# Mutating a minibinder against a phage tail assembly chaperone

An isoleucine on one helix of the target, a phage tail assembly chaperone, offered a hydrophobic foothold to a 64-residue minibinder. All structures and outcomes here were computed rather than measured, and real binding may differ.

Target: MNLEQLKKKGGVVADALVAKKVEWKHVDETGKEVTDKFTVHVRRHAFGAMELMHAGGEAERFKNARYLSASIMLGTDGGEELPFEDAVNLDPDLGILLLKAVNEVNNPPAKKSPRPKRSGTSSSLTA

Starting binder: MDEIERRFERAARAPNNPSFKFVAHLIRLRIRRLVARGTPAARARAREYLDIFLDLARSPYFRQ

Predicted complex (target, then binder):
């Protein structure tokens, strides 16, 4: 086993993004219920990135917002970062939905049934 | 206590982690409101929140 073989077998996490669909139900400024459906691109974290995220300790503030900022990419091709300051100011229900998307990519179920394919995670959450 | 709330509280017994406790607090409020509303649609949404929480509770990111 050499490095090239290891990379071919997926032993080194590629800097690839995983598209996740998000369905956000909320109330706009006029009081009307709206549904926004969009795609975010989630970064799969490698061993060293996961170590860095755990190194923050309990004293770090806004750990959820930092996790989202490090994991969520925006824009059509996922080329646009979610700034930390904007992650801190997310709608709380949107923040929960984004955490779910990140978790699905970085902590998927141990085994998946070979069932007929279904749409990705889609949840309709309204406060 | 409703079954959805009982399942949530059992899972929310998890480790003393501020980030996990914050997410649990947000989801608890949503579940309580939806269970109190009591319609079939509200119960379905409460189950969605419970499922999200259970998935998050398994994440290494939230464990100490």
């Amino acid at each position: 086993m050499n490095l090239e073989q290891l990379k071919k077998k997926g032993g080194v996490v590629a800097d690839a993004l995983v598209a996740k669909k998000v369905e956000w139900k909320h109330v706009d400024e006029t009081g009307k219920e709206v549904t926004d459906k969009f795609t975010v691109h989630v970064r799969r974290h490698a061993f060293g990135a996961m170590e860095l995220m755990h190194a923050g300790g309990e004293a770090e503030r806004f750990k959820n917002a930092r996790y989202l900022s490090a994991s969520i990419m925006l824009g059509t091709d996922g080329g646009e970062e979610l700034p930390f300051e904007d992650a801190v100011n997310l709608d709380p229900d949107l923040g929960i939905l984004l955490l779910k998307a990140v978790n699905e990519v970085n902590n998927p179920p141990a085994k998946k049934s070979p069932r007929p394919k279904r749409s990705g995670t889609s949840s309709s959450l309204t406060a | 206590m409703d079954e959805i709330e009982r399942r949530f509280e059992r899972a929310a017994r998890a480790p003393n982690n501020p980030s996990f406790k914050f997410v649990a607090h947000l989801i608890r409020l949503r579940i309580r409101r939806l269970v109190a509303r009591g319609t079939p649609a509200a119960r379905a949404r409460a189950r969605e929140y419970l499922d999200i929480f259970l998935d998050l509770a398994r994440s290494p990111y939230f464990r100490q």

That residue, target Ile96, lay against Leu26 and Ile27 of the binder's second helix. The binder's third helix reached target Leu99, Lys100 and Asn103, and its terminal loop met target Lys63, Asn64 and Tyr67.

## Round 1: glutamate in place of Arg45

With glutamate in place of Arg45, predicted binding stayed about level, and the starting design remained the running best. This third-helix position went from grazing target Thr126 to grazing target Lys25, apparently too lightly for the opposite charges to help.

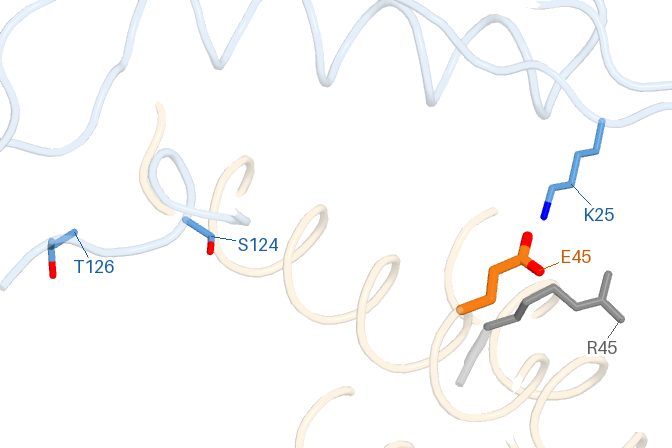
Arg45 (old, gray) and glutamate (new, orange) with target Lys25, Ser124 and Thr126 (blue). Each close-up shows one of several predicted models, with close polar atoms joined by dashes; the text follows the consensus of the predictions, so the two can differ.

## Round 2: histidine in place of Arg45

Histidine in place of Arg45 gave essentially no change in computed affinity and was set aside. It made no steady contact, suggesting that the arginine's brush with target Thr126 mattered little.

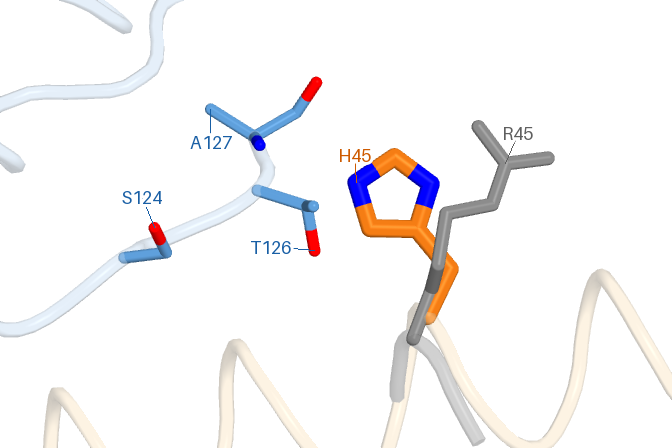
Histidine replacing Arg45, with target Ser124, Thr126 and Ala127.

## Round 3: arginine in place of Ile52

According to the prediction, arginine in place of Ile52 made the binder worse at holding the target. The third-helix isoleucine had rested against target Lys100 and Leu125, and the variant could not be placed reliably. A positive charge beside that lysine may have been unfavorable. Isoleucine stayed.

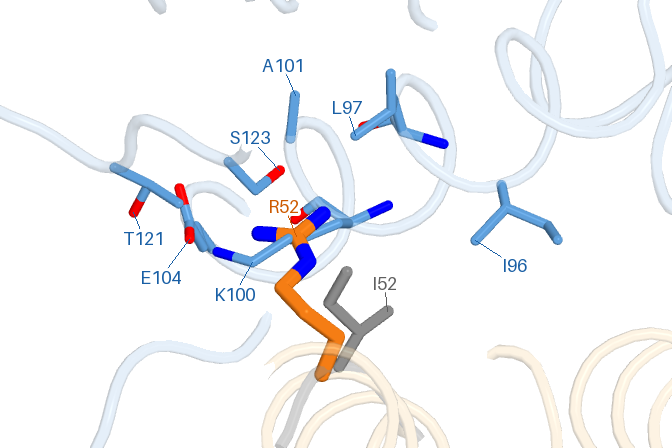
Arginine replacing Ile52, overlaid on the earlier pose, with target Ile96, Lys100 and Glu104.

## Round 4: glutamate in place of Asp55

Glutamate in place of Asp55 was expected to leave the complex about as stable, and was not kept. This third-helix position lost a backbone hydrogen bond to target Asn103, while its negative charge remained near that of target Glu104.

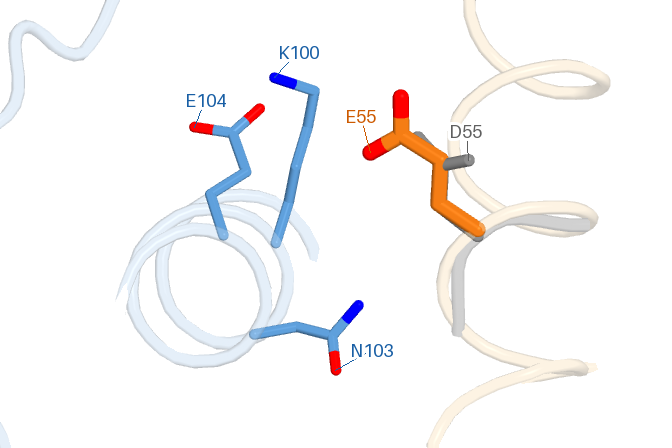
Glutamate replacing Asp55, with target Lys100, Asn103 and Glu104.

## Round 5: tryptophan, histidine and valine in place of Arg33, Arg58 and Tyr61

With Trp33, His58 and Val61 in the binder, predicted binding fell, and the set was dropped. Arg33 had lacked steady contacts, Arg58 had made a backbone hydrogen bond to target Asn107, and Tyr61 had engaged target Lys63, Asn64 and Tyr67. Losing the loop's aromatic ring was a plausible cause, but no dependable pose emerged.

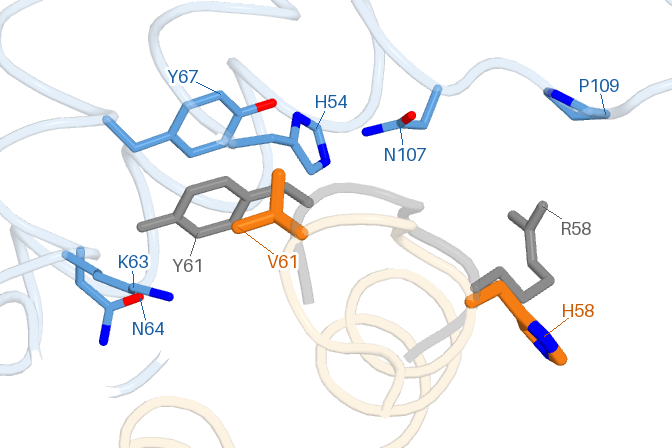
Valine and histidine replacing Tyr61 and Arg58, with target Lys63, Tyr67 and Asn107.

## Round 6: phenylalanine in place of Glu48 and Tyr61

Phenylalanine in place of both Glu48 and Tyr61 brought a gain in computed affinity, giving a new running best. On the third helix, Glu48 had skimmed target Ser124 and Leu125, whereas Phe48 found a hydrophobic partner in target Leu97. Phe61 gave up the tyrosine's hydrogen bonds but lay against target Lys63 and Tyr67. Neither mutation was tested alone.

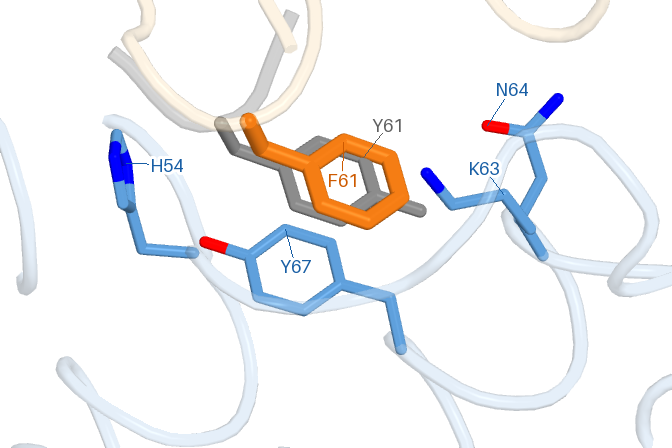
Phenylalanine replacing Tyr61, with target Lys63, Asn64 and Tyr67.

## Round 7: alanine, glutamate and glutamine in place of Ser19, Arg45 and Arg63

In the prediction, Ala19, Glu45 and Gln63 improved the binder's hold, and all were carried forward. Ala19, on the second helix, kept the backbone hydrogen bond to target Asn64 and added packing against target Lys63. Glu45 removed a positive charge now close to target Lys25, though this mutation alone had been neutral earlier. Binder position 63 had no steady contact either way. The pose also shifted, further obscuring the cause.

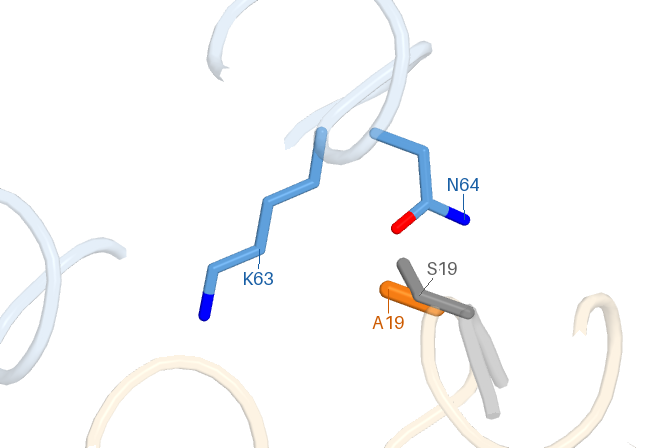
Alanine replacing Ser19, with target Lys63 and Asn64.

## Round 8: aspartate in place of Asn17

Aspartate in place of Asn17 was expected to strengthen the complex and joined the running best. The loop asparagine had no steady partner, while the similarly sized but charged aspartate formed a salt bridge with target Lys63, the likely source of the gain.

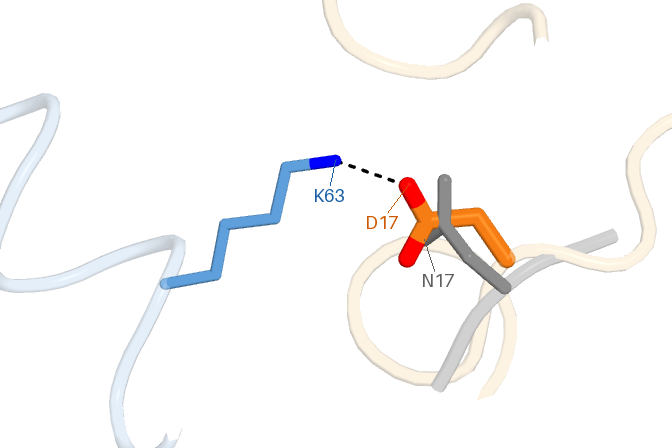
Aspartate replacing Asn17, with target Lys63.

## Round 9: isoleucine and tyrosine in place of Val23 and Leu26

With Ile23 and Tyr26 on the second helix, predicted binding went down, and both were discarded. Ile23 pressed on target Leu99, which valine had only brushed. Tyr26 kept the leucine's contacts with target Pro92 and Ile96 and hydrogen-bonded to the backbone of target Asp93. However, binder Tyr49 left target Ile96, perhaps crowded by the added bulk.

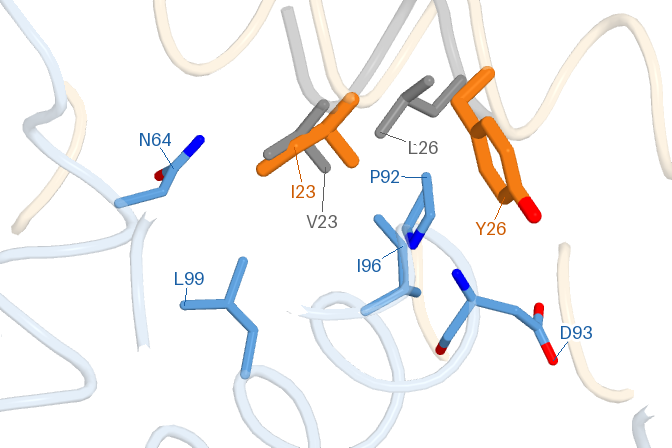
Tyrosine and isoleucine replacing Leu26 and Val23, with target Pro92, Asp93, Ile96 and Leu99.

## Round 10: serine, glutamate and arginine in place of Ala19, Phe48 and Gln63

Restoring binder Ser19, Glu48 and Arg63 caused a large loss in computed affinity, so the running best stood. Ser19 matched the alanine's contacts, and Arg63 lost only a faint touch on target His54. Glu48 forfeited the ring's packing against target Leu97 and Lys100, probably the main cost, while binder Tyr49 lost contacts with target Asp93 and Ile96.

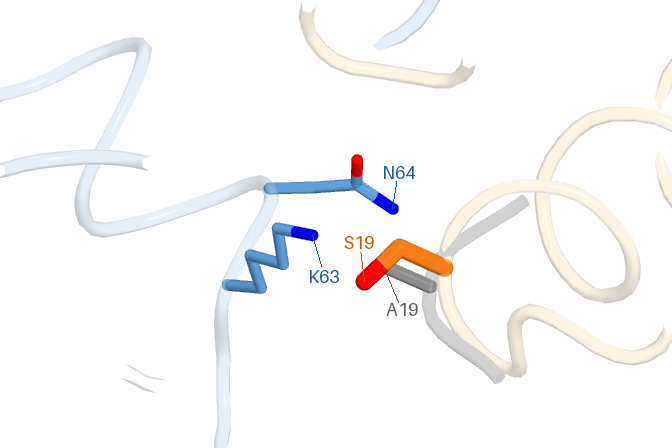
Serine replacing Ala19, with target Lys63 and Asn64.

## Round 11: glutamate in place of Ala41

As modelled, glutamate in place of Ala41 made the binder's hold no better or worse, and alanine stayed. Neither residue steadily reached the target from this third-helix position.

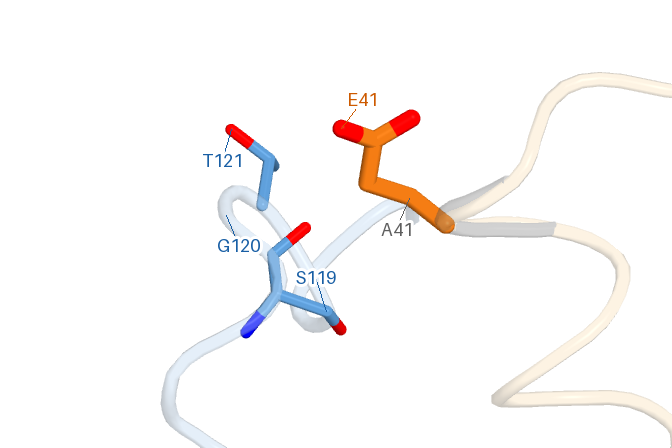
Glutamate replacing Ala41, the old binder overlaid on the new pose, with target Ser119, Gly120 and Thr121.

## Round 12: asparagine in place of Gln64

Asparagine in place of Gln64 was expected to leave binding much the same and was not adopted. The binder's last residue traded a glancing contact with target His54 for one with target Glu58.

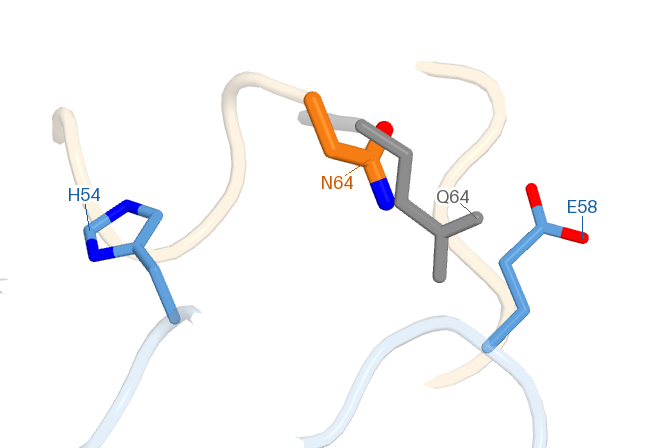
Asparagine replacing Gln64, with target His54 and Glu58.

## Round 13: tyrosine in place of Leu34 and Phe62

With tyrosine in place of both Leu34 and Phe62, predicted binding rose, and the pair was kept. Position 34, on the second helix, still lacked steady contacts. In the loop, Tyr62 hydrogen-bonded to target Asn64, which phenylalanine had merely skimmed. The hydroxyl may have helped, although the pose also moved and binder Ile52 gained contact with target Ile96.

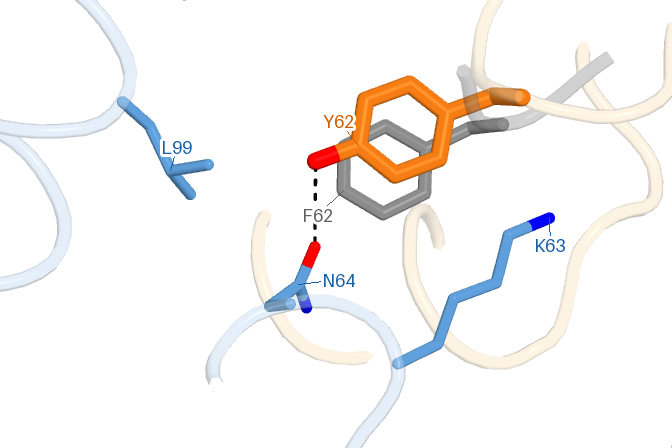
Tyrosine replacing Phe62, with target Lys63, Asn64 and Leu99.

## Round 14: lysine and glutamate in place of Arg58 and Phe61

The variant with Lys58 and Glu61 showed a large loss in computed affinity and was dropped. The binder shifted, and position 58 lost its backbone hydrogen bond to target Asn107. Glu61 still met target Tyr67 but no longer packed against target Lys63, suggesting that a carboxylate substituted poorly for a ring, even near a lysine.

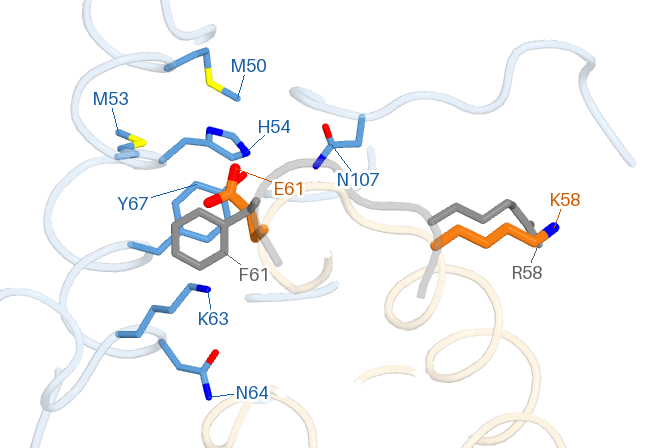
Glutamate and lysine replacing Phe61 and Arg58, with target Lys63, Tyr67 and Asn107.

## Round 15: leucine in place of Phe20

According to the prediction, leucine in place of Phe20 improved the binder's hold, and it entered the running best. Neither second-helix residue steadily touched the target, so direct contacts did not explain the gain. Elsewhere, binder Leu26 settled against target Pro92, and binder Ser59 hydrogen-bonded to target Asn107.

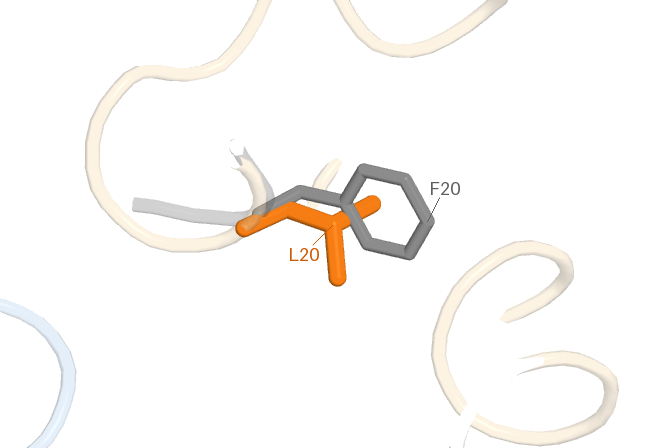
Leucine replacing Phe20, with no target residue near enough to draw.

## Round 16: leucine and tyrosine in place of Val23 and Phe61

Binder Leu23 and Tyr61 together were expected to leave affinity roughly unchanged and were not retained. Leu23 met target Asn64 and Leu99 more fully than valine had, and Tyr61 preserved the ring's packing while adding a hydrogen bond to the backbone of target Lys63. The pose shifted and the contacts gained in round 15 disappeared, possibly offsetting these additions.

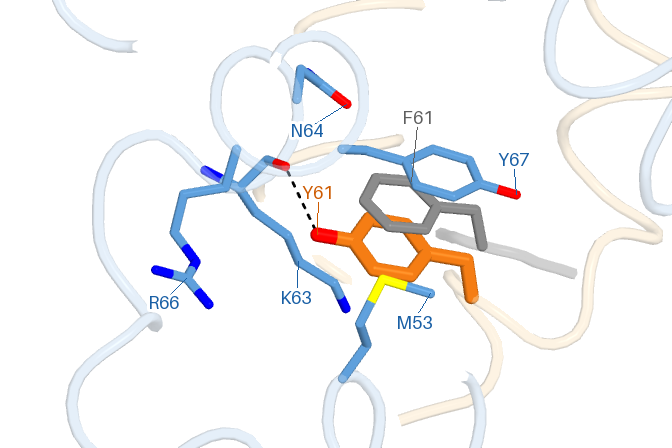
Tyrosine replacing Phe61, with target Lys63, Asn64 and Tyr67.

## Round 17: leucine and threonine in place of Glu45 and Tyr62

With Leu45 and Thr62 in the binder, predicted binding fell sharply, and neither was kept. Glu45 had by now formed a salt bridge with target Lys25, and Tyr62 had hydrogen-bonded to target Asn64. Neither replacement made steady contact in the altered pose, presumably because leucine lacked the charge and threonine the reach.

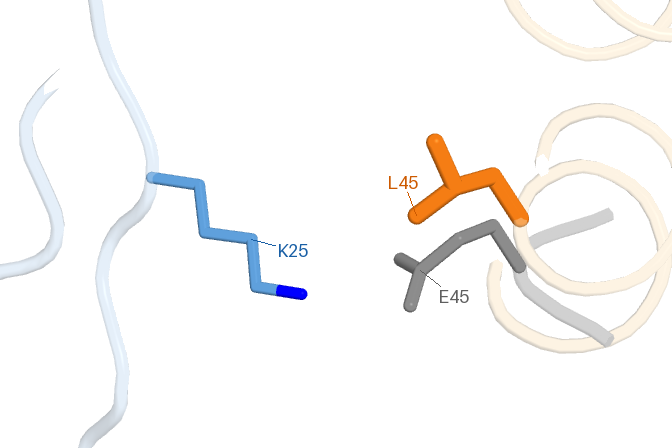
Leucine replacing Glu45, with target Lys25.

## The final design and what the target favored

The overall best design came from round 15. It was predicted to bind far better than the start, with a confidently modelled interface.

Final binder: MDEIERRFERAARAPNDPALKFVAHLIRLRIRRYVARGTPAARAEARFYLDIFLDLARSPFYQQ

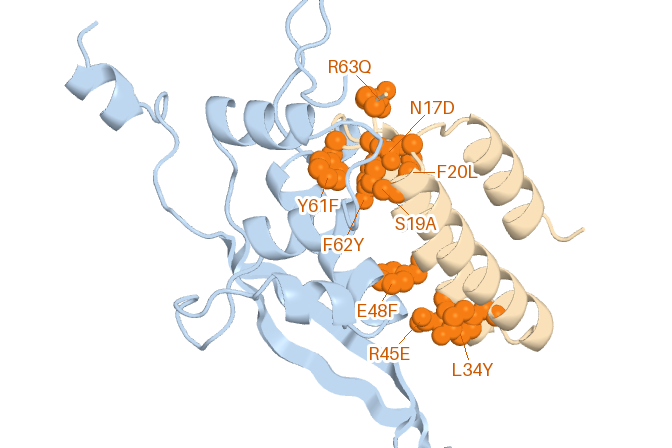
The final complex, with the target pale blue, the binder pale orange and side chains differing from the start as orange spheres.

The predictions favored a hydrophobic center, with binder Leu26, Ile27, Tyr49 and Ile52 around target Ile96, Phe48 against target Leu97 and Lys100, and Leu56 against target Leu99. Around it they favored complementary charges: binder Asp17, Glu45, Arg30 and Arg37 paired with target Lys63, Lys25, Asp93 and Glu33, respectively. The terminal loop did best with an aromatic ring at 61 against target Lys63 and Tyr67, and tyrosine at 62 toward target Asn64. Leucine was preferred to phenylalanine at binder position 20.

The predictions argued against arginine at binder position 52. Less certainly, because these mutations came in groups, they also disfavored glutamate at 48, nonaromatic residues at 61 or 62, leucine at 45, and enlarging 23 and 26 together.